Scientist: The target is a DUF1579 domain-containing protein from Ktedonobacterales: MDQNTGLHDFDFFHGSWTTQNKRRTNALYHNQEGVWQEFTSTVTCTPYLDGRANIDDFEGTLPDGEVRKGLGLRSFDEATQLWSILWLDNRNPPDLSAVVGKFTDGIGLFYQEMETFDGVPIRVRFMWDNITENTARWQQAFSFDGGTTWDTNWIAEHTRKA

The starting nanobody, numbered sequentially, is: QVQLVESGGGLVQAGGSLRLSCAASGYKVRPHPMGWYRQAPGKERELVAGIYGKSGTTYYADSVKGRFTISRDNAKNTVYLQMNSLKPEDTAVYYCAARLIKFSFDDYWGQGTQVTVSS

A model of the two together, with the target as the first chain:
Amino acid sequence: MDQNTGLHDFDFFHGSWTTQNKRRTNALYHNQEGVWQEFTSTVTCTPYLDGRANIDDFEGTLPDGEVRKGLGLRSFDEATQLWSILWLDNRNPPDLSAVVGKFTDGIGLFYQEMETFDGVPIRVRFMWDNITENTARWQQAFSFDGGTTWDTNWIAEHTRKA
Amino acid sequence: QVQLVESGGGLVQAGGSLRLSCAASGYKVRPHPMGWYRQAPGKERELVAGIYGKSGTTYYADSVKGRFTISRDNAKNTVYLQMNSLKPEDTAVYYCAARLIKFSFDDYWGQGTQVTVSS
Repeated sequence: MDQNTGLHDFDFFHGSWTTQNKRRTNALYHNQEGVWQEFTSTVTCTPYLDGRANIDDFEGTLPDGEVRKGLGLRSFDEATQLWSILWLDNRNPPDLSAVVGKFTDGIGLFYQEMETFDGVPIRVRFMWDNITENTARWQQAFSFDGGTTWDTNWIAEHTRKA
Repeated sequence: QVQLVESGGGLVQAGGSLRLSCAASGYKVRPHPMGWYRQAPGKERELVAGIYGKSGTTYYADSVKGRFTISRDNAKNTVYLQMNSLKPEDTAVYYCAARLIKFSFDDYWGQGTQVTVSS
């Protein structure tokens, strides 16, 4: 196995998971307070294309009682050694933009630029850490100052299903 | 806070046209996703048309493709649904929605506007 490749960076996530989520509402507004909500979701991640891609199949019910379904699609670029991660769901037109990044020393960091709903530029960060055979943590944070400080707005604690 | 106000609904004969408007405040219609949804009596709410991105990429349900056109006026922060060649099957309450698909599960809906198409 070529130890200089990132191809296997998401192998830990293959399989089925139960996830404890903590998410802040209204996070896509600058200077607007939100409320932290908790909910449980499930996700099953399957490799494709000989490991050059994987898709997770997400389902969760938010406190409002509505079911959310989506796909997290990850694609590996051999030339750059970077992963691109995009999200598709059953409620909205497709958005094919991606966060892009890699793992270093067991920590995955992935980034995308966008705007808040009211037009303020932000940088989005995904972080994967606390990875073991049976656990993984994912976090989402926004930076309003070009990556100097980060405001976490979603924490997902995955536990592998038996 | 996001406020979405629909207008332009009403009663129209089959074959006629209506134009729905959705005025948004607290949410920039460019480049963020906006959509029109409808719910007929006894049916689930369905996506009819959507617009997103800086360039205004559009999507249409098969049942309305070729007859309905979604557009936006960025200066007025307003999204439109031009409905032509209306059929009785288009009768529904029409809602505009501001939904961010990625990074948030927060949904914002207008109050709805009734469209009734008579034979």

All structures and outcomes here are computed predictions, with no lab measurement behind them.

The first candidate changes tyrosine 27 to tryptophan in CDR1, where the tyrosine rests against target Phe117. How does that affect predicted affinity?

Colleague: It probably lowers it. No reliable pose emerges, though the larger ring may fit poorly there. The starting design stays.

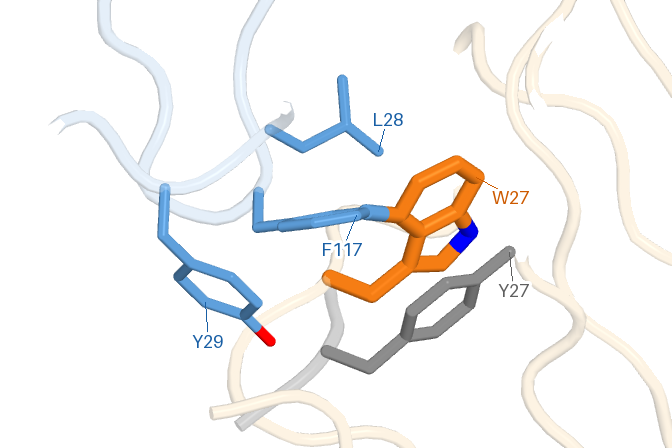
Tyrosine 27 to tryptophan near target Tyr29 and Phe117, with the old side chain gray, the new one orange and target residues blue. Dashes in these pictures mark polar contacts in a single prediction; some don't hold up in repeat predictions, and the text doesn't count them.

Scientist: In CDR3, Ile101 touches target Asp89 and Asn92, while Tyr108 hydrogen-bonds to target Asn26 and lies against Tyr29 and Phe117. What do isoleucine 101 to valine and tyrosine 108 to isoleucine do?

Colleague: They reduce predicted affinity, leaving the pose uncertain. Isoleucine cannot make the tyrosine's side-chain hydrogen bond, but either change could be responsible.

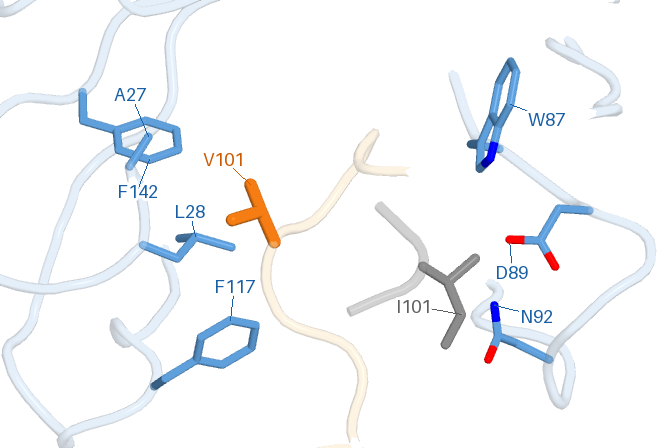
Isoleucine 101 to valine, overlaid on the earlier pose, near target Asp89 and Asn92.

Scientist: CDR3's Phe105 sits among target Arg23, Phe39, Phe58, Leu62, Arg68, Trp87 and Trp154. Binder Asp106 forms a salt bridge with that Arg23 and bonds to Asn26's backbone. Do phenylalanine 105 to tyrosine and aspartate 106 to glutamine reduce affinity?

Colleague: Yes, predicted affinity falls sharply, with no dependable pose. Burying a hydroxyl in a greasy pocket could hurt, as could losing the salt bridge.

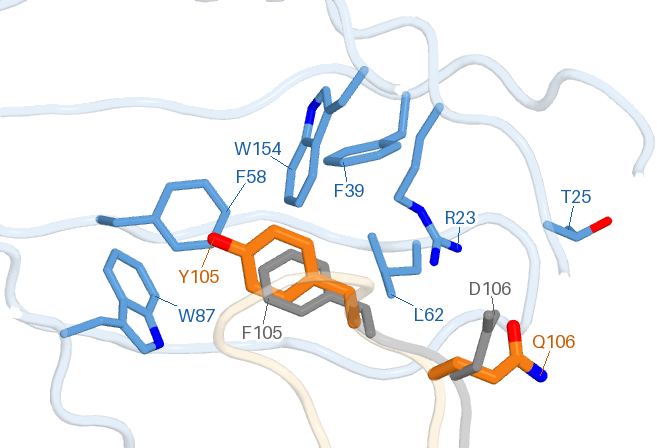
Phenylalanine 105 to tyrosine and aspartate 106 to glutamine near target Arg23, Phe58 and Trp87.

Scientist: CDR1's Lys28 bonds backbone to backbone with target Phe117 and touches Asp118. Is lysine 28 to threonine better or worse than the best design so far?

Colleague: Neither; predicted binding is about the same. Threonine keeps that bond and adds one to Phe117's backbone, so the lysine side chain looks dispensable. The change isn't kept.

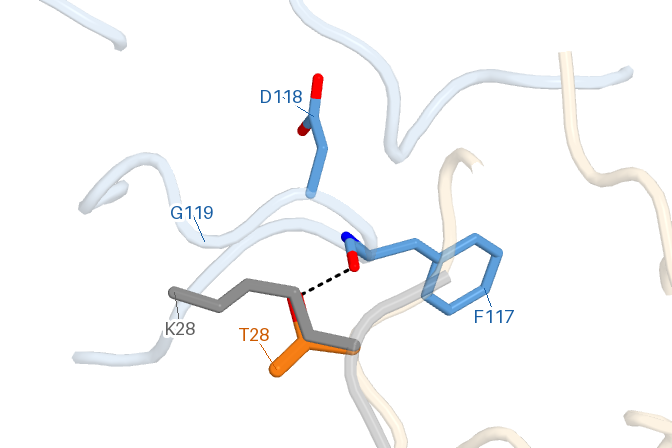
Lysine 28 to threonine near target Phe117 and Asp118.

Scientist: CDR3's Ser104 lies against target Leu28. Does serine 104 to aspartate, with tyrosine 108 to methionine, cost anything?

Colleague: Yes, modelled binding drops and the pose is unresolved. A charge beside leucine or the missing ring could explain it.

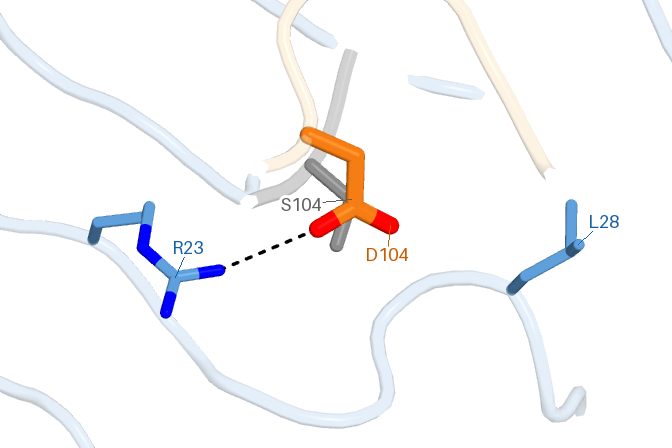
Serine 104 to aspartate near target Arg23 and Leu28.

Scientist: CDR3's Lys102 hydrogen-bonds to target Ser97 and Gln112. Is binding gained or reduced with lysine 102 to glutamine?

Colleague: Neither, as computed, so lysine stays. Glutamine still bonds to Ser97 and touches target Trp87, while binder Tyr37 gains a bond to target Asn92. The positive charge seems optional.

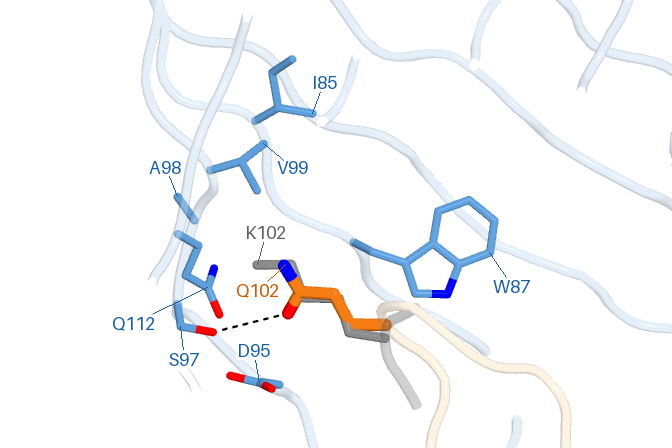
Lysine 102 to glutamine near target Trp87, Ser97 and Gln112.

Scientist: In CDR3, Leu100 touches target Phe117, and Phe103 nestles among target Val99, Gln112, Met114, Val124, Phe126, Gln140 and Phe142. How do leucine 100 to tyrosine, phenylalanine 103 to isoleucine and aspartate 106 to lysine change affinity?

Colleague: Predicted affinity falls a long way, with no trustworthy pose. Isoleucine may underfill the pocket and lysine may repel target Arg23, but the effects can't be separated.

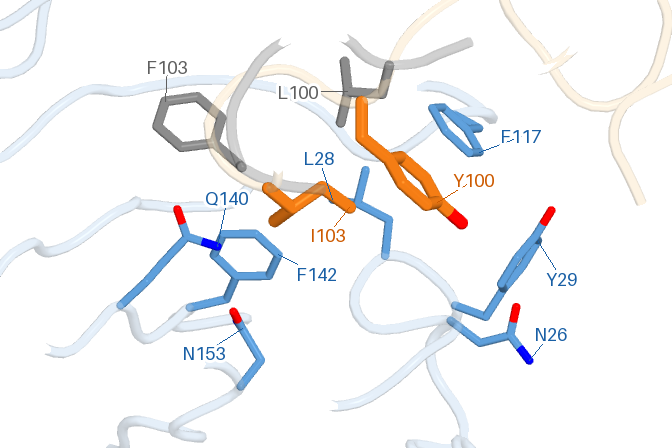
Phenylalanine 103 to isoleucine and leucine 100 to tyrosine near target Phe117, Gln140 and Phe142.

Scientist: What does tyrosine 108 to asparagine do alone, given the tyrosine's contacts with target Asn26, Tyr29 and Phe117?

Colleague: It reduces expected affinity, and no clear pose forms. Asparagine can hydrogen-bond, so the tyrosine's reach and aromatic surface probably matter.

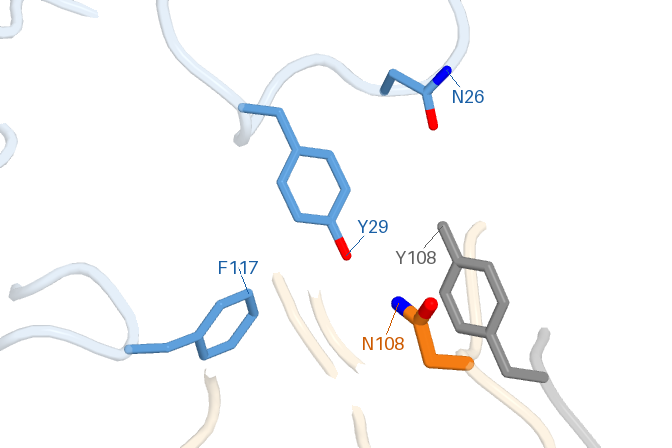
Tyrosine 108 to asparagine near target Asn26, Tyr29 and Phe117.

Scientist: CDR1's His32 bonds to target Thr116's backbone and touches Phe117. Does histidine 32 to serine reduce affinity?

Colleague: No, predicted affinity seems steady. Serine makes no lasting contact, suggesting the histidine contributes little. The starting design still stands.

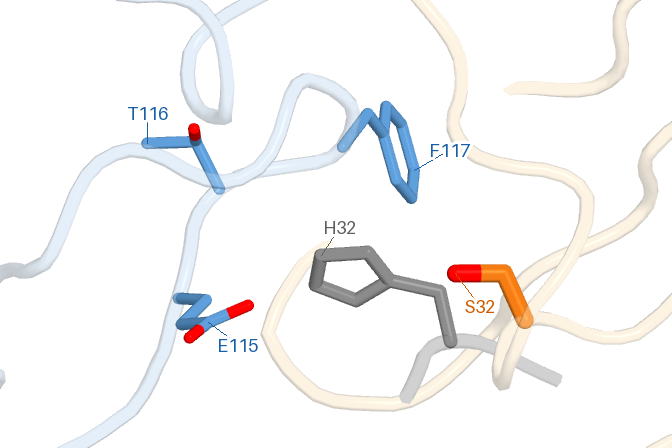
Histidine 32 to serine near target Thr116 and Phe117.

Scientist: CDR3's Asp107 forms salt bridges with target Arg68 and Arg91. Is aspartate 107 to serine better or worse?

Colleague: Worse in the prediction, with no settled pose. That positive patch probably favors a negative partner.

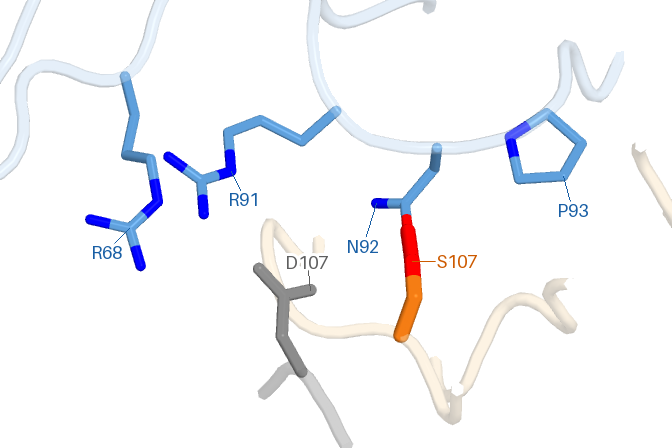
Aspartate 107 to serine near target Arg68 and Arg91.

Scientist: CDR2's Tyr52 rests on target Pro93. Does tyrosine 52 to leucine, with tyrosine 27 to arginine and tyrosine 108 to phenylalanine, cost any binding?

Colleague: Yes, a great deal of predicted binding, and the pose is unreliable. Lost ring packing at 27 or 52, or the missing hydroxyl at 108, could each contribute.

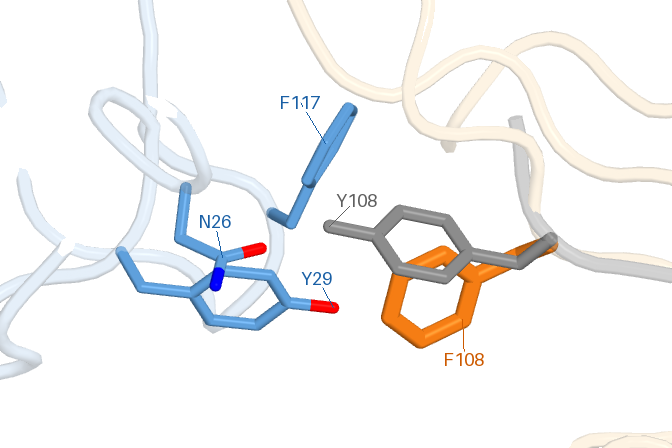
Tyrosine 108 to phenylalanine, overlaid on the earlier pose, near target Asn26, Tyr29 and Phe117.

Scientist: Returning to the residues facing target Asp118 and Arg23, is binding gained or reduced with lysine 28 to aspartate and aspartate 106 to leucine?

Colleague: Greatly reduced, as modelled, without a credible pose. The new aspartate may repel Asp118, and leucine cannot pair with Arg23. Every candidate replacing Asp106 so far fares badly, though always alongside other changes.

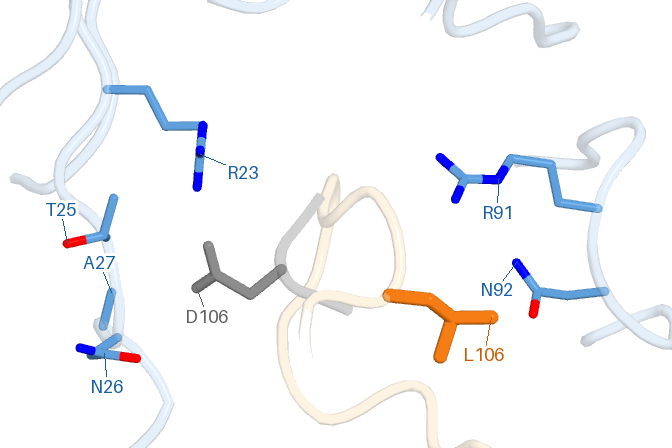
Aspartate 106 to leucine, overlaid on the earlier pose, near target Arg23 and Asn26.

Scientist: CDR1's Gly26 bonds through its backbone to target Tyr29. How do glycine 26 to glutamate, aspartate 107 to alanine and tyrosine 108 to isoleucine change affinity?

Colleague: They probably lower it, and the predicted pose is uncertain. That fits the separate losses at 107 and 108, leaving glutamate's effect unknown.

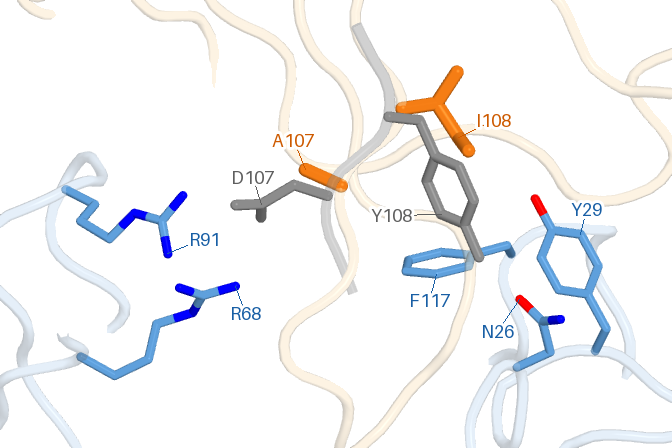
Aspartate 107 to alanine and tyrosine 108 to isoleucine, overlaid on the earlier pose, near target Asn26, Arg68 and Arg91.

Scientist: Besides filling its pocket, Phe105 bonds through its backbone to target Arg68. What does phenylalanine 105 to proline do, with tyrosine 27 to phenylalanine beside target Phe117?

Colleague: Predicted affinity plunges, and no convincing pose remains. Proline likely leaves the pocket empty and constrains the loop, though the other change may contribute.

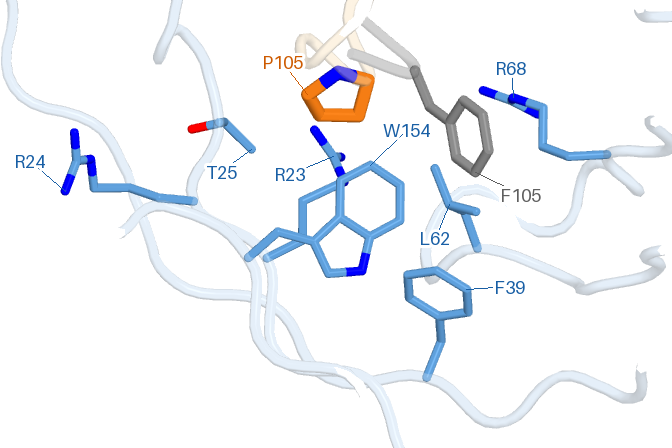
Phenylalanine 105 to proline, overlaid on the earlier pose, near target Arg23, Arg68 and Trp154.

Scientist: CDR1's Arg30 has no stable target contact. Does arginine 30 to lysine, with phenylalanine 105 to tryptophan in the pocket, reduce affinity?

Colleague: No, predicted affinity rises, making this the best design so far. Tryptophan keeps the phenylalanine's contacts and Lys30 makes no steady ones. Binder His32 loses its bond to target Thr116, and Tyr108 leaves target Phe117. Fuller pocket filling is plausible, but neither change is tested alone.

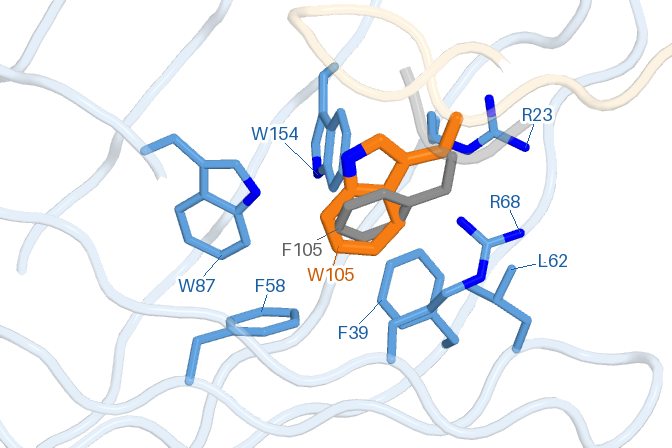
Phenylalanine 105 to tryptophan among target Phe58, Leu62, Trp87 and Trp154.

Scientist: In that design, Lys28 and His32 contact target Phe117, and Ile101 touches target Asp89 and Asn92. Is lysine 28 to proline, histidine 32 to tyrosine and isoleucine 101 to serine better or worse?

Colleague: Better; predicted binding improves and all three carry forward. Pro28 trades the backbone bond for packing against target Tyr29, Tyr32 meets Phe117, and Ser101 only grazes the target. Binder Lys30 gains a backbone bond with target Glu115, while binder Arg99 and Asp107 lose salt bridges to target Glu66 and Arg68, respectively. CDR1 may be settling differently, but no single change earns the credit.

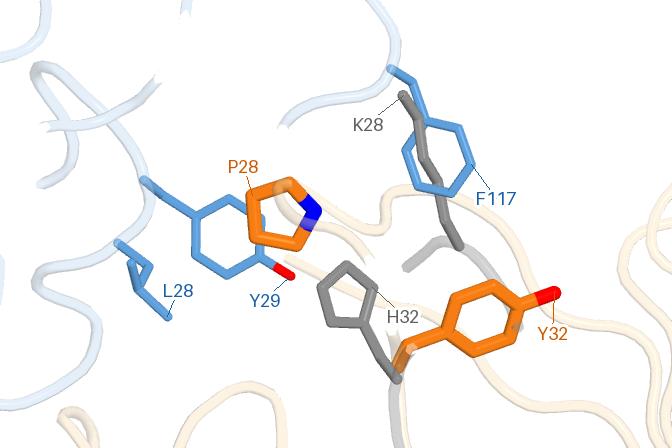
Lysine 28 to proline and histidine 32 to tyrosine near target Tyr29 and Phe117, with the old binder overlaid on the new pose.

Scientist: CDR1's Pro33 now touches target Pro93. Does proline 33 to valine cost anything?

Colleague: No, it gains predicted binding and is kept. Valine retains that contact, while binder Tyr32 now lies against target Asn92 and Asp95 and bonds to Pro93's backbone. Some contacts elsewhere fade, including those with target Met114 and Glu115. Removing proline may free the loop to reposition the tyrosine.

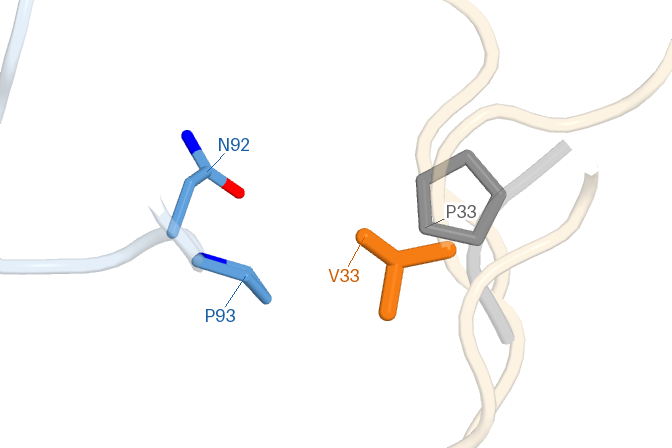
Proline 33 to valine near target Asn92 and Pro93.

Scientist: Binder Pro28 touches target Leu28 and Tyr29, Val29 skims the region around target Met114, and Val33 meets target Pro93. Is binding gained or reduced with proline 28 to phenylalanine, valine 29 to arginine and valine 33 to alanine?

Colleague: Reduced, in the prediction. Phe28 reaches target Leu28, Thr116 and Ile122, Arg29 only brushes Phe117, and Ala33 loses contact. Binder Tyr27 picks up target Tyr29, but Gly26 and Tyr32 lose their hydrogen bonds. A weaker hold around Pro93 may be part of the cause.

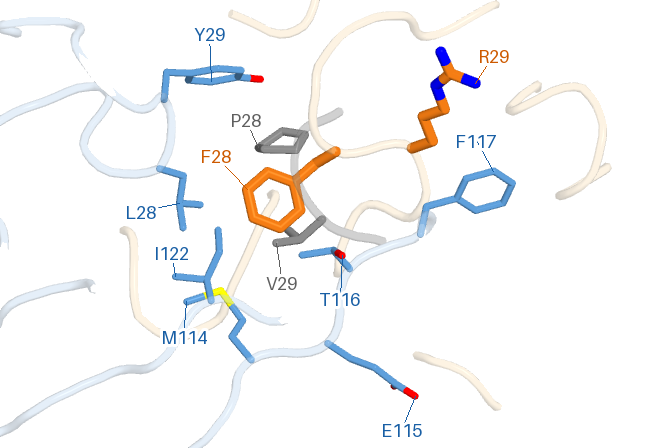
Proline 28 to phenylalanine and valine 29 to arginine near target Leu28, Phe117 and Ile122.

Scientist: Which design is best overall?

Colleague: The one with Pro28, Lys30, Tyr32, Val33, Ser101 and Trp105. It is predicted to bind far better than the start, with moderate confidence in its interface: QVQLVESGGGLVQAGGSLRLSCAASGYPVKPYVMGWYRQAPGKERELVAGIYGKSGTTYYADSVKGRFTISRDNAKNTVYLQMNSLKPEDTAVYYCAARLSKFSWDDYWGQGTQVTVSS

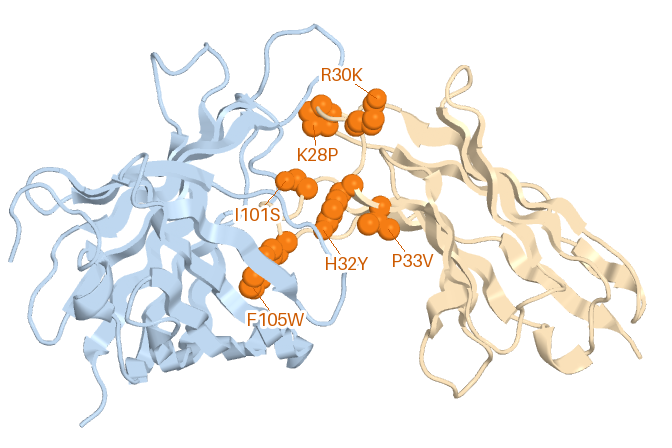
The final complex, with the target pale blue, the binder pale orange and changed side chains as orange spheres.

Scientist: What does this target want from a binder?

Colleague: The predictions favor large hydrophobic rings in its pockets: binder Phe103 beside target Phe126 and Phe142, and Trp105 beside target Trp87 and Trp154. They favor aspartates at binder 106 and 107, facing target Arg23 and Arg91, and tyrosine at 108 for target Asn26 and Tyr29. In CDR1, they favor Tyr27 against target Phe117, with Tyr32 and Val33 around target Pro93. Binder position 102 tolerates a neutral polar residue.

They disfavor tryptophan at 27, asparagine at 108 and serine at 107. Shrinking the pocket residues or removing the charge at 106 also looks risky, though that evidence comes only from combined changes.